# Changing an antibody Fv against a PTS sugar transporter subunit

The target is PTS sugar transporter subunit IIA from Bacillota, possibly a single domain of it: VVAPFDGTIVTLFPTTHALGLISDNGTELLIHIGIDTVQLEGEGFEAFVKQGDRVKKGQTLVTFDLEGIKKAGFSTQIPIVVTNTADYLDIL

The starting Fv, numbered sequentially along each chain, is: VH: EVQLVESGGGLVQPGGSLRLSCAASGFTFPLYEIHWVRQAPGKGLEWVAYIWPIFGDTYYADSVKGRFTISADTSKNTAYLQMNSLRAEDTAVYYCARVNVVLLPIIDGFDYWGQGTLVTVSS VL: DIQMTQSPSSLSASVGDRVTITCRASQSISDYLAWYQQKPGKAPKLLIYSASNLQSGVPSRFSGSRSGTDFTLTISSLQPEDFATYYCQQNYRPPYTFGQGTKVEIK

Folding the sequences together gives this model.
């Protein structure tokens, strides 16, 4: 998972399966790696950033073990939600 | 104004079932984690389960895993706790609470709680 | 699972006293620690989040600190309305466990 824009890491879950960013122009994103992957308790995930870090577009944020997620029986979809308008909650 | 209102508590026999509701208002419900916390009479707080409605993430305490199921209906801004195979040790006041883990400003504690609903499991 | 060991289980103090409650995590939880106040018959109230951040509307006599896995809630000058039970909670990883509670009684 790479940064979609220049901005700041506003939250990084200790289990590393989800993170939130804010762009330099104020767009707030929430990225969730897989479905129900909190159950993995961080296994197979590696963070390259910390909460509060400045990031540039294309910068690596998190890596994950795709085959490990599949083997554990979880979806590998990566929902991305724009959180700072109500209309964006349902579009992504 | 942020509100959480629990309902559905009552008296039930051991082995019975009960469904609790947590009706939410005043915030963007799908984006917040909703947690259930219980307190047995005269005892401390015990974390039970949570759901993150937008993604469907759930997690259960070992004491309830396999017996309790948490769910949410985002069209009604309501979380549910389905409690099956109830035991005397499940007797408690059940609170729902929210956590803001992603919206600025982030407050990573339970900043709003309901008033609680009493569940009594007794023969 | 992360165990939270809270001490003391109860204490008595006079109005104006400095009160200190401690909570120890069984493993590192970074700053993912919250403190709650609960009065009889009421829901808990958030006092401190992220180990040291004061929640809006909470009096400044309350403060939180961390040293490694040891966390401290301090009431700098105890008031009559501070008679309550206090809980710590880790919110680092599920299950999000609470300490056993500390009952504070006013002499």
């Amino acid at each position: 998972v790479v940064a979609p824009f220049d901005g700041t890491i506003v939250t990084l879950f200790p289990t590393t399966h989800a993170l939130g960013l804010i762009s330099d122009n104020g767009t707030e994103l929430l990225i969730h790696i897989g479905i129900d992957t909190v159950q993995l308790e961080g296994e197979g995930f590696e963070a390259f950033v910390k909460q509060g870090d400045r990031v540039k577009k294309g910068q690596t944020l998190v890596t994950f073990d795709l085959e490990g997620i599949k083997k554990a029986g979880f979806s590998t979809q990566i929902p991305i939600v724009v959180t700072n308008t109500a209309d964006y909650l349902d579009i992504l | 104004e942020v509100q959480l209102v629990e309902s559905g508590g009552g008296l039930v026999q051991p082995g019975g079932s009960l469904r609790l509701s947590c009706a939410a208002s005043g915030f963007t419900f799908p984006l917040y984690e909703i947690h259930w916390v219980r307190q047995a009479p005269g005892k401390g707080l015990e974390w039970v389960a949570y759901i993150w409605p937008i993604f469907g993430d759930t997690y259960y305490a070992d004491s309830v895993k396999g017996r309790f199921t948490i769910s949410a209906d985002t069209s009604k801004n309501t979380a549910y706790l389905q409690m099956n195979s109830l035991r005397a040790e499940d007797t408690a006041v059940y609170y729902c609470a929210r956590v803001n883990v992603v919206l600025l400003p982030i407050i990573d504690g339970f900043d709003y709680w309901g008033q609680g609903t009493l569940v009594t499991v007794s023969s | 699972d992360i165990q939270m060991t809270q001490s003391p289980s109860s204490l008595s103090a006079s109005v104006g006293d400095r009160v200190t409650i401690t909570c120890r995590a069984s493993q590192s939880i970074s700053d993912y620690l919250a403190w709650y106040q609960q009065k009889p018959g009421k829901a808990p109230k958030l006092l401190i989040y992220s180990a040291s951040n004061l929640q809006s509307g909470v009096p400044s006599r309350f403060s939180g600190s961390r040293s490694g896995t040891d966390f401290t809630l301090t009431i700098s000058s105890l008031q009559p309305e501070d008679f309550a039970t206090y809980y710590c909670q880790q919110n680092y990883r599920p299950p999000y466990t609470f300490g056993q509670g500390t009952k504070v009684e006013i002499k």

All structures and shifts in binding described here come from computation, with nothing measured.

## Heavy-chain Phe55Tyr and light-chain Pro94Ile

What happens when heavy-chain phenylalanine 55 goes to tyrosine and light-chain proline 94 to isoleucine? The pair is expected to hurt. In the parent, the best design so far, Phe55 of CDR-H2 rests against target Leu30, His32, Pro79 and Val81, while Pro94 of CDR-L3 grazes target Val38. The variant cannot be placed reliably. A hydroxyl may suit that largely nonpolar patch poorly, or the light-chain loop may need proline's rigidity.

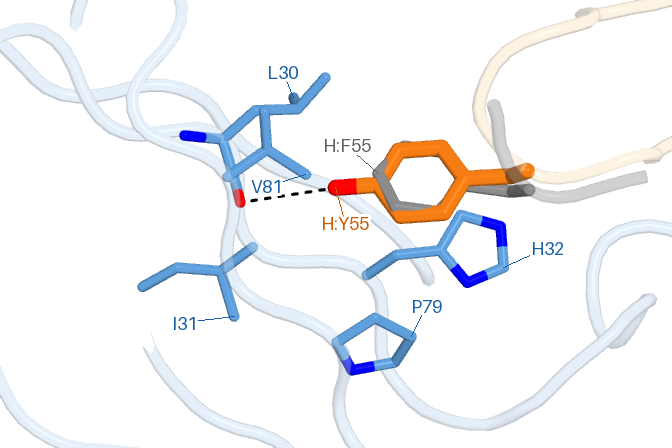
Heavy-chain Phe55Tyr beside target Leu30, His32, Pro79 and Val81, with the old side chain gray, the new one orange and target residues blue. Dashes in these pictures mark polar contacts in a single prediction; some don't hold up in repeat predictions, and the text doesn't count them.

## Heavy-chain Phe55Met and Asp108Trp

How about heavy-chain phenylalanine 55 to methionine, with aspartate 108 to tryptophan? The modelled interface improves. Flexible Met55 keeps target Leu30, His32 and Val81 but releases Pro79. In CDR-H3, Asp108 has no lasting contact, whereas Trp108 lies against target Phe13 and Pro14, good partners for a broad aromatic ring. That added packing may outweigh the loss of hydrogen bonds from heavy-chain Asp57 and Thr58 to target Asp36. Both changes enter the parent.

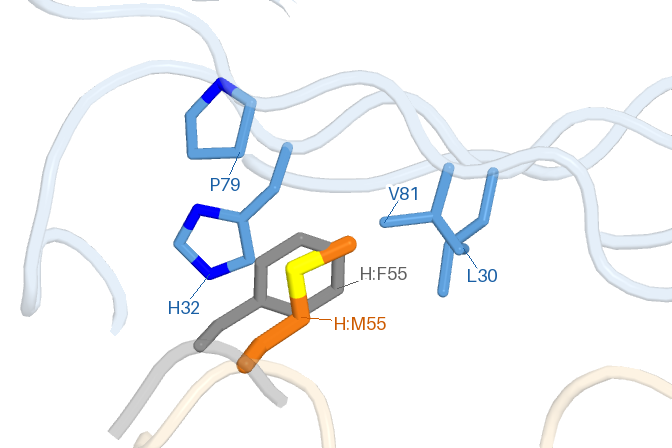
Heavy-chain Phe55Met with target Leu30, His32, Pro79 and Val81.

## Heavy-chain Ile54Leu and light-chain Tyr92His

Does heavy-chain isoleucine 54 to leucine, alongside light-chain tyrosine 92 to histidine, make a difference? It is computed to be unfavorable. Leu54 retains target Val81 and adds Tyr88, and His92 meets target Pro14 as tyrosine does. Nearby, however, heavy-chain Trp52 loses target Ala18, and heavy-chain Val102 trades target Leu30 for Thr83. The central packing may be disturbed, so the parent stands.

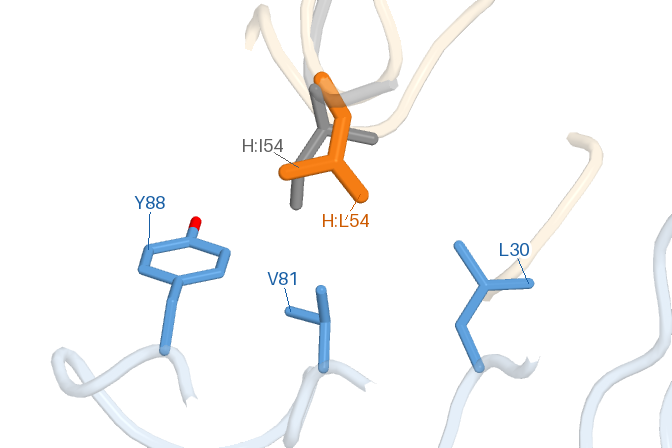
Heavy-chain Ile54Leu near target Leu30, Val81 and Tyr88.

## Heavy-chain Leu104Phe and Trp108Ile

What follows from heavy-chain leucine 104 to phenylalanine and tryptophan 108 to isoleucine? This step is predicted to be harmful and is dropped. Leu104 in CDR-H3 sits on target Val10, and Trp108 on Phe13 and Pro14, but neither replacement holds a steady contact. The backbone hydrogen bond from heavy-chain Val101 to target Thr11 also disappears. Hydrophobicity alone seems insufficient without the matching shape.

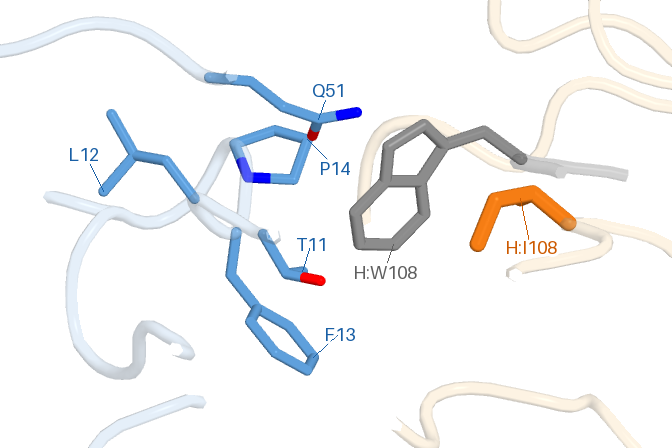
Heavy-chain Trp108Ile near target Thr11, Phe13 and Pro14.

## Heavy-chain Gly56Lys and Tyr59Asn

And heavy-chain glycine 56 to lysine, plus tyrosine 59 to asparagine, both in CDR-H2? The variant is less likely to bind, by the model, and is set aside. Like glycine, Lys56 only brushes target Asp36, forming no salt bridge. Tyr59 leans on target Gln39 and Glu41 and hydrogen-bonds to the latter. The shorter Asn59 bonds to Gln39 instead, probably a poor exchange for the ring's packing and reach.

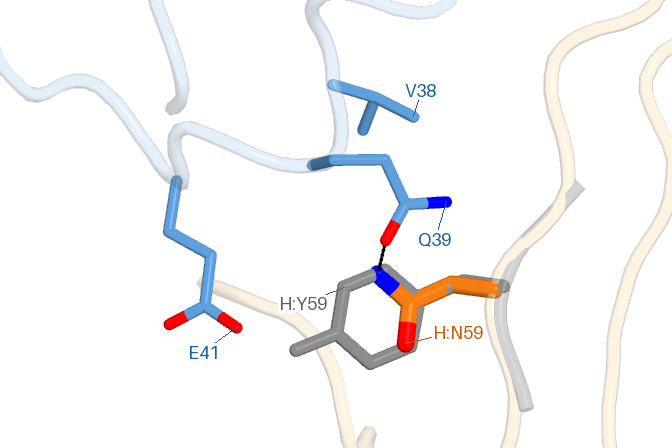
Heavy-chain Tyr59Asn with target Val38, Gln39 and Glu41.

## Heavy-chain Glu33Tyr and light-chain Arg93Asn

Where do heavy-chain glutamate 33 to tyrosine and light-chain arginine 93 to asparagine lead? They are expected to hurt badly and are discarded. Glu33 in CDR-H1 hardly meets target Phe13, but Arg93 in CDR-L3 hydrogen-bonds to the backbone of target Pro14 and Glu41 and lies along Thr15. Asparagine may be too short to span these, though the variant has no dependable pose to check.

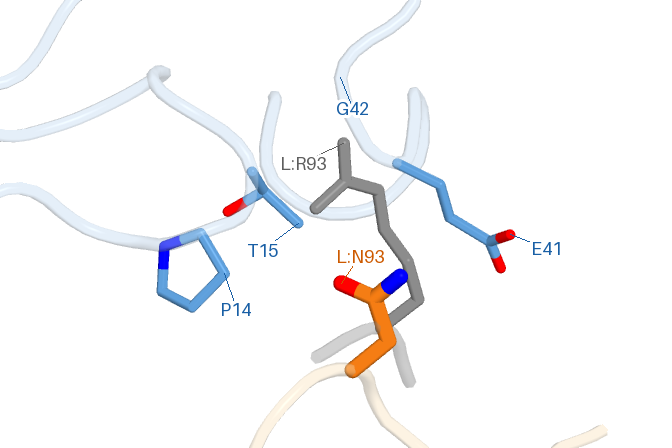
Light-chain Arg93Asn among target Pro14, Thr15, Glu41 and Gly42.

## Heavy-chain Tyr50Arg and Val101Ser

What of heavy-chain tyrosine 50 to arginine and valine 101 to serine? The pair is computed to be strongly unfavorable, leaving the parent in place. Tyr50 in CDR-H2 skims target Val38, while Val101 in CDR-H3 presses on target Phe13 and bonds through its backbone to Thr11. No trustworthy complex emerges. Serine would offer Phe13 less nonpolar surface, and arginine's charge could be awkward at the interface.

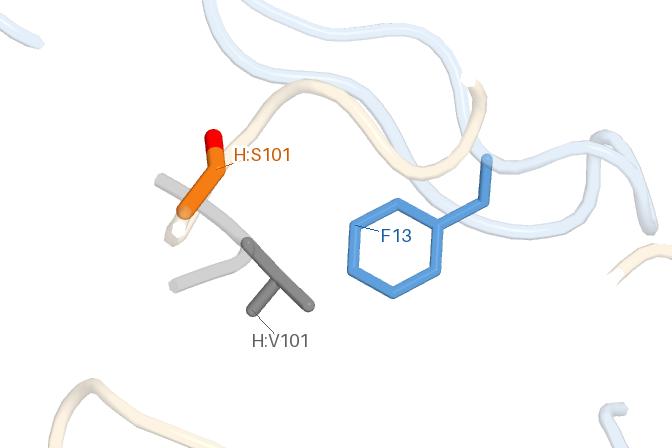
Heavy-chain Val101Ser by target Phe13, with the variant laid onto the parent's pose.

## Heavy-chain Trp108Met and light-chain Pro94Thr

How does the design take heavy-chain tryptophan 108 to methionine with light-chain proline 94 to threonine? The modelled interface deteriorates sharply, and neither is kept. The step removes the ring covering target Phe13 and Pro14, along with a proline at the fringe of target Thr15, Val38 and Glu41. Lost packing or a looser loop could be responsible, but the variant's position is too uncertain to tell.

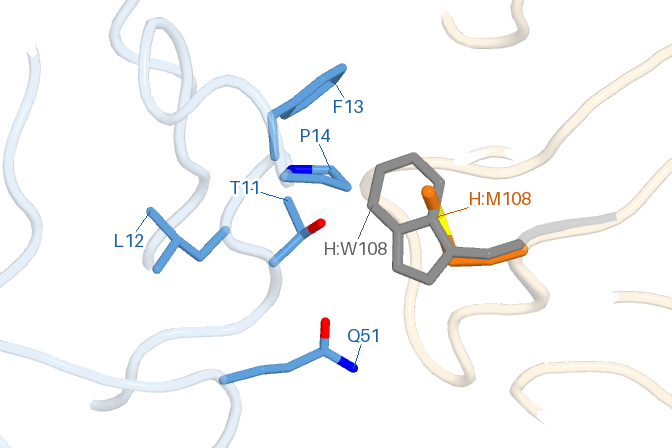
Heavy-chain Trp108Met near target Phe13 and Pro14, with the variant superimposed on the parent's pose.

## Heavy-chain Glu33Trp and light-chain Pro94Phe

What comes of heavy-chain glutamate 33 to tryptophan and light-chain proline 94 to phenylalanine? Together they are predicted to be harmful and go no further. Both turn glancing contacts into packing, Trp33 on target Phe13 and Phe94 on target Val38. Yet heavy-chain Val101 loses its bond to target Thr11, and light-chain Arg93 its bond to target Glu41. Although bonds to target Asp36 return, the bulky rings may displace more useful contacts.

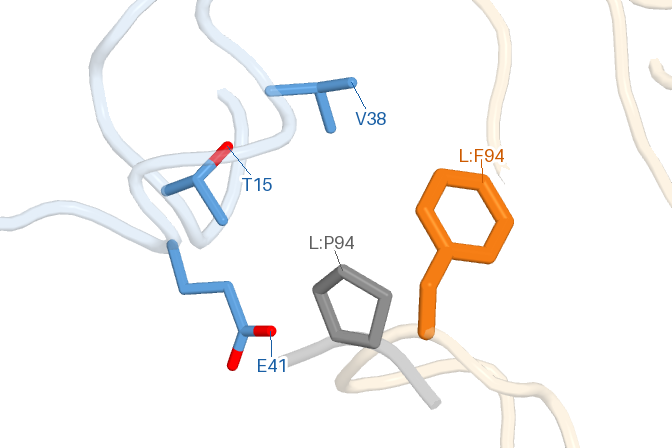
Light-chain Pro94Phe beside target Thr15, Val38 and Glu41.

## Heavy-chain Tyr50Glu and Leu103Ser

What about heavy-chain tyrosine 50 to glutamate and leucine 103 to serine? This variant is much more likely to bind, by the model, and becomes the parent. Glu50 skims target Val38 just as tyrosine does. Leu103 in CDR-H3 grazes target Glu28, and Ser103 makes no persistent contact. Heavy-chain Thr58 regains its backbone hydrogen bond to target Asp36, but the contacts do not explain so large a gain, and neither change can be credited alone.

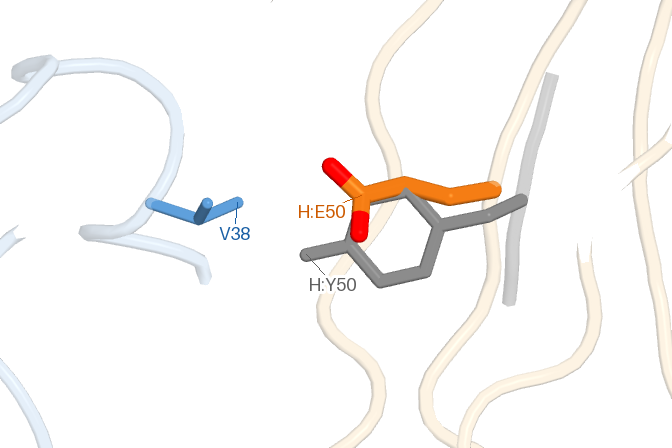
Heavy-chain Tyr50Glu next to target Val38.

## Heavy-chain Val101Thr and light-chain Tyr32Phe

Do heavy-chain valine 101 to threonine and light-chain tyrosine 32 to phenylalanine matter? They are expected to hurt considerably and are left behind. Phe32 in CDR-L1 preserves tyrosine's contact with target Pro14. Thr101 still touches target Phe13, but the backbone bond to Thr11 is gone. As with serine, a polar group may sit badly here, though the missing light-chain hydroxyl could also count.

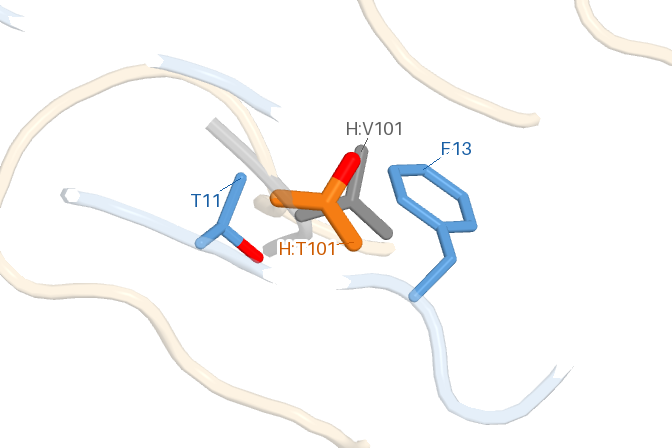
Heavy-chain Val101Thr with target Thr11 and Phe13.

## Heavy-chain Asp57His and Ile106Leu

What do heavy-chain aspartate 57 to histidine and isoleucine 106 to leucine do? They are predicted to be very harmful, so the parent stays. Asp57 in CDR-H2 hydrogen-bonds to target His17 and His32, while Ile106 in CDR-H3 nestles against target Val10, Thr11 and Gln51. The variant finds no reliable placement. Aspartate's bonds to the histidines may be worth its proximity to the like-charged target Asp36.

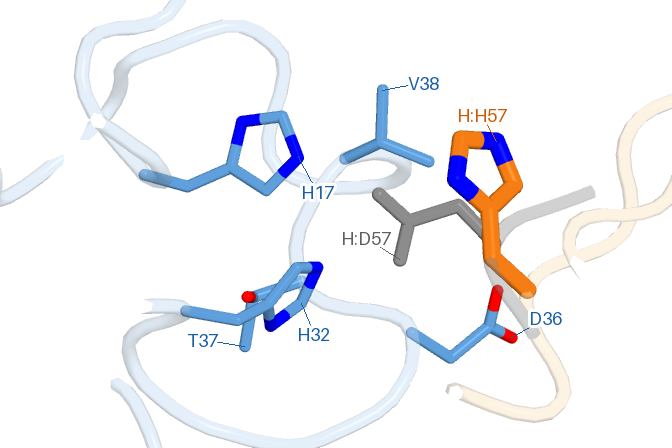
Heavy-chain Asp57His among target His17, His32, Asp36 and Val38.

## Heavy-chain Ile106Ser and Trp108Asp

How do heavy-chain isoleucine 106 to serine and tryptophan 108 to aspartate fare? The modelled interface deteriorates greatly, and both are rejected. Of isoleucine's target partners, Ser106 merely brushes Thr11, and Asp108 lets go of target Phe13 and Pro14. Heavy-chain Val101 and light-chain Arg93 also lose hydrogen bonds to target Thr11 and Pro14, respectively. Small polar side chains apparently leave this surface uncovered.

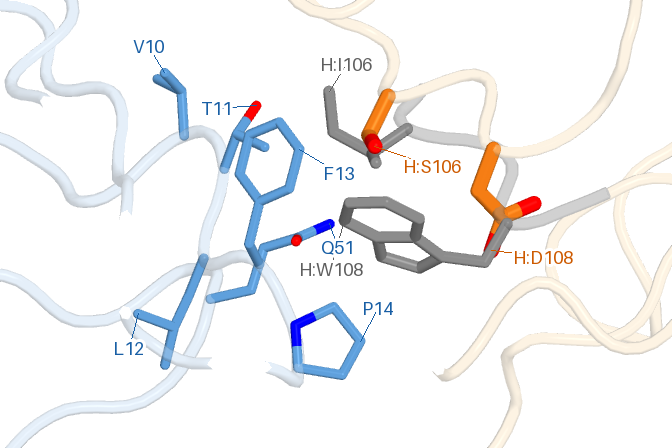
Heavy-chain Ile106Ser and Trp108Asp along target Val10, Thr11, Phe13, Pro14 and Gln51.

## Heavy-chain Tyr59Thr and light-chain Arg93Gln

What results from heavy-chain tyrosine 59 to threonine and light-chain arginine 93 to glutamine? The combination is computed to be highly unfavorable and is not adopted. Thr59 keeps target Gln39 but no longer reaches Glu41. Gln93 still touches target Glu41, without arginine's bonds to the target backbone or its contact with Thr15. Glu41 thus loses its hydrogen bonds to both chains, a plausible cause.

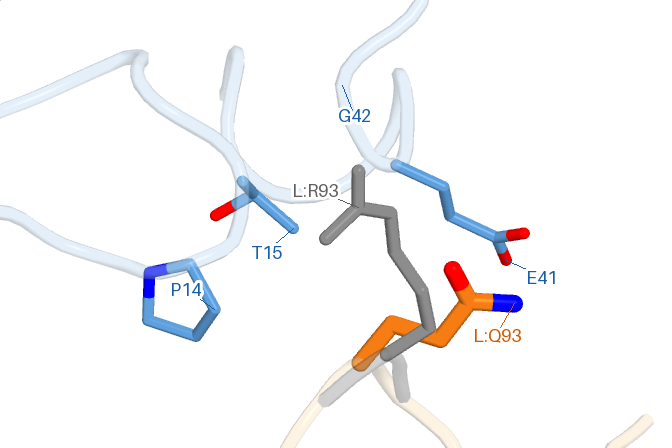
Light-chain Arg93Gln near target Pro14, Thr15 and Glu41.

## Heavy-chain Leu31Val and Trp108Met

And if heavy-chain leucine 31 goes to valine and tryptophan 108 to methionine? The design is far less likely to bind, by the model, and the parent is retained. Position 31 in CDR-H1 shifts from target Thr83 to Ala86. Met108 holds target Phe13 but misses Pro14, and light-chain Arg93 loses its own bond to Pro14. Tryptophan's breadth may help organize this corner.

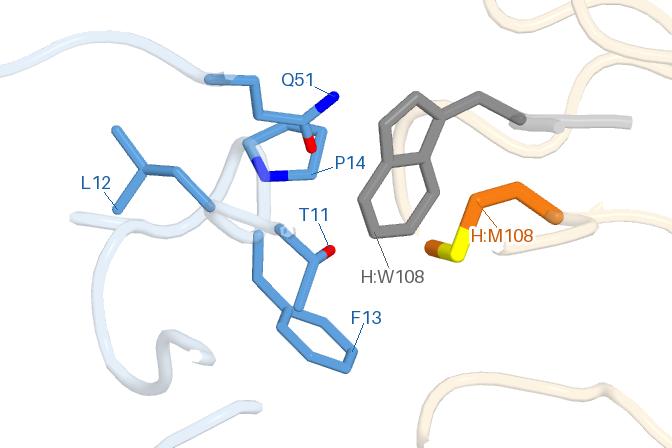
Heavy-chain Trp108Met beside target Phe13 and Pro14.

## What this target wants

The best design comes from step 10 and carries heavy-chain Glu50, Met55, Ser103 and Trp108: VH: EVQLVESGGGLVQPGGSLRLSCAASGFTFPLYEIHWVRQAPGKGLEWVAEIWPIMGDTYYADSVKGRFTISADTSKNTAYLQMNSLRAEDTAVYYCARVNVVSLPIIWGFDYWGQGTLVTVSS VL: DIQMTQSPSSLSASVGDRVTITCRASQSISDYLAWYQQKPGKAPKLLIYSASNLQSGVPSRFSGSRSGTDFTLTISSLQPEDFATYYCQQNYRPPYTFGQGTKVEIK

It is predicted to bind far better than the start, with moderate confidence in its interface.

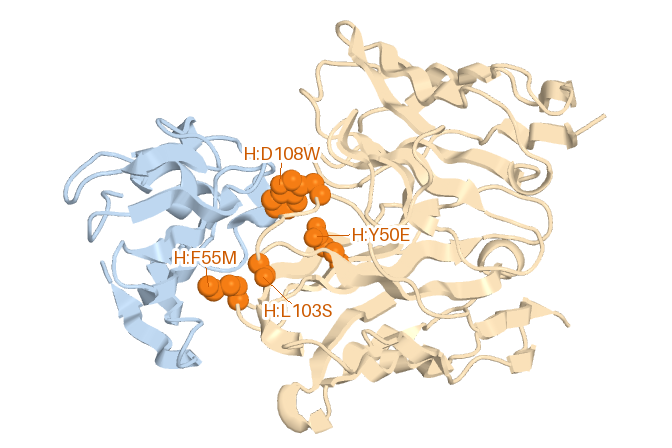
The final complex, with the target pale blue, the binder pale orange and side chains that differ from the start as orange spheres.

Every step pairs changes, so single-position preferences are inferences. The predictions favor aromatic cover for target Phe13 and Pro14, from heavy-chain Trp108 and light-chain Tyr32 and Tyr92. They favor branched nonpolar side chains at heavy-chain 101, 104 and 106 along target Val10 to Phe13, and heavy-chain Trp52, Ile54 and Met55 over the patch around target Leu30 and Val81.

At the polar edge, they favor heavy-chain Asp57 facing target His17 and His32, and the long reach of heavy-chain Tyr59 and light-chain Arg93 toward target Glu41. Heavy-chain Glu50 and Ser103 are favored together, for unclear reasons.

The predictions argue against shortening those long hydrogen-bonding side chains, making the CDR-H3 packing residues polar, replacing light-chain Pro94, or adding bulk at the expense of existing backbone hydrogen bonds.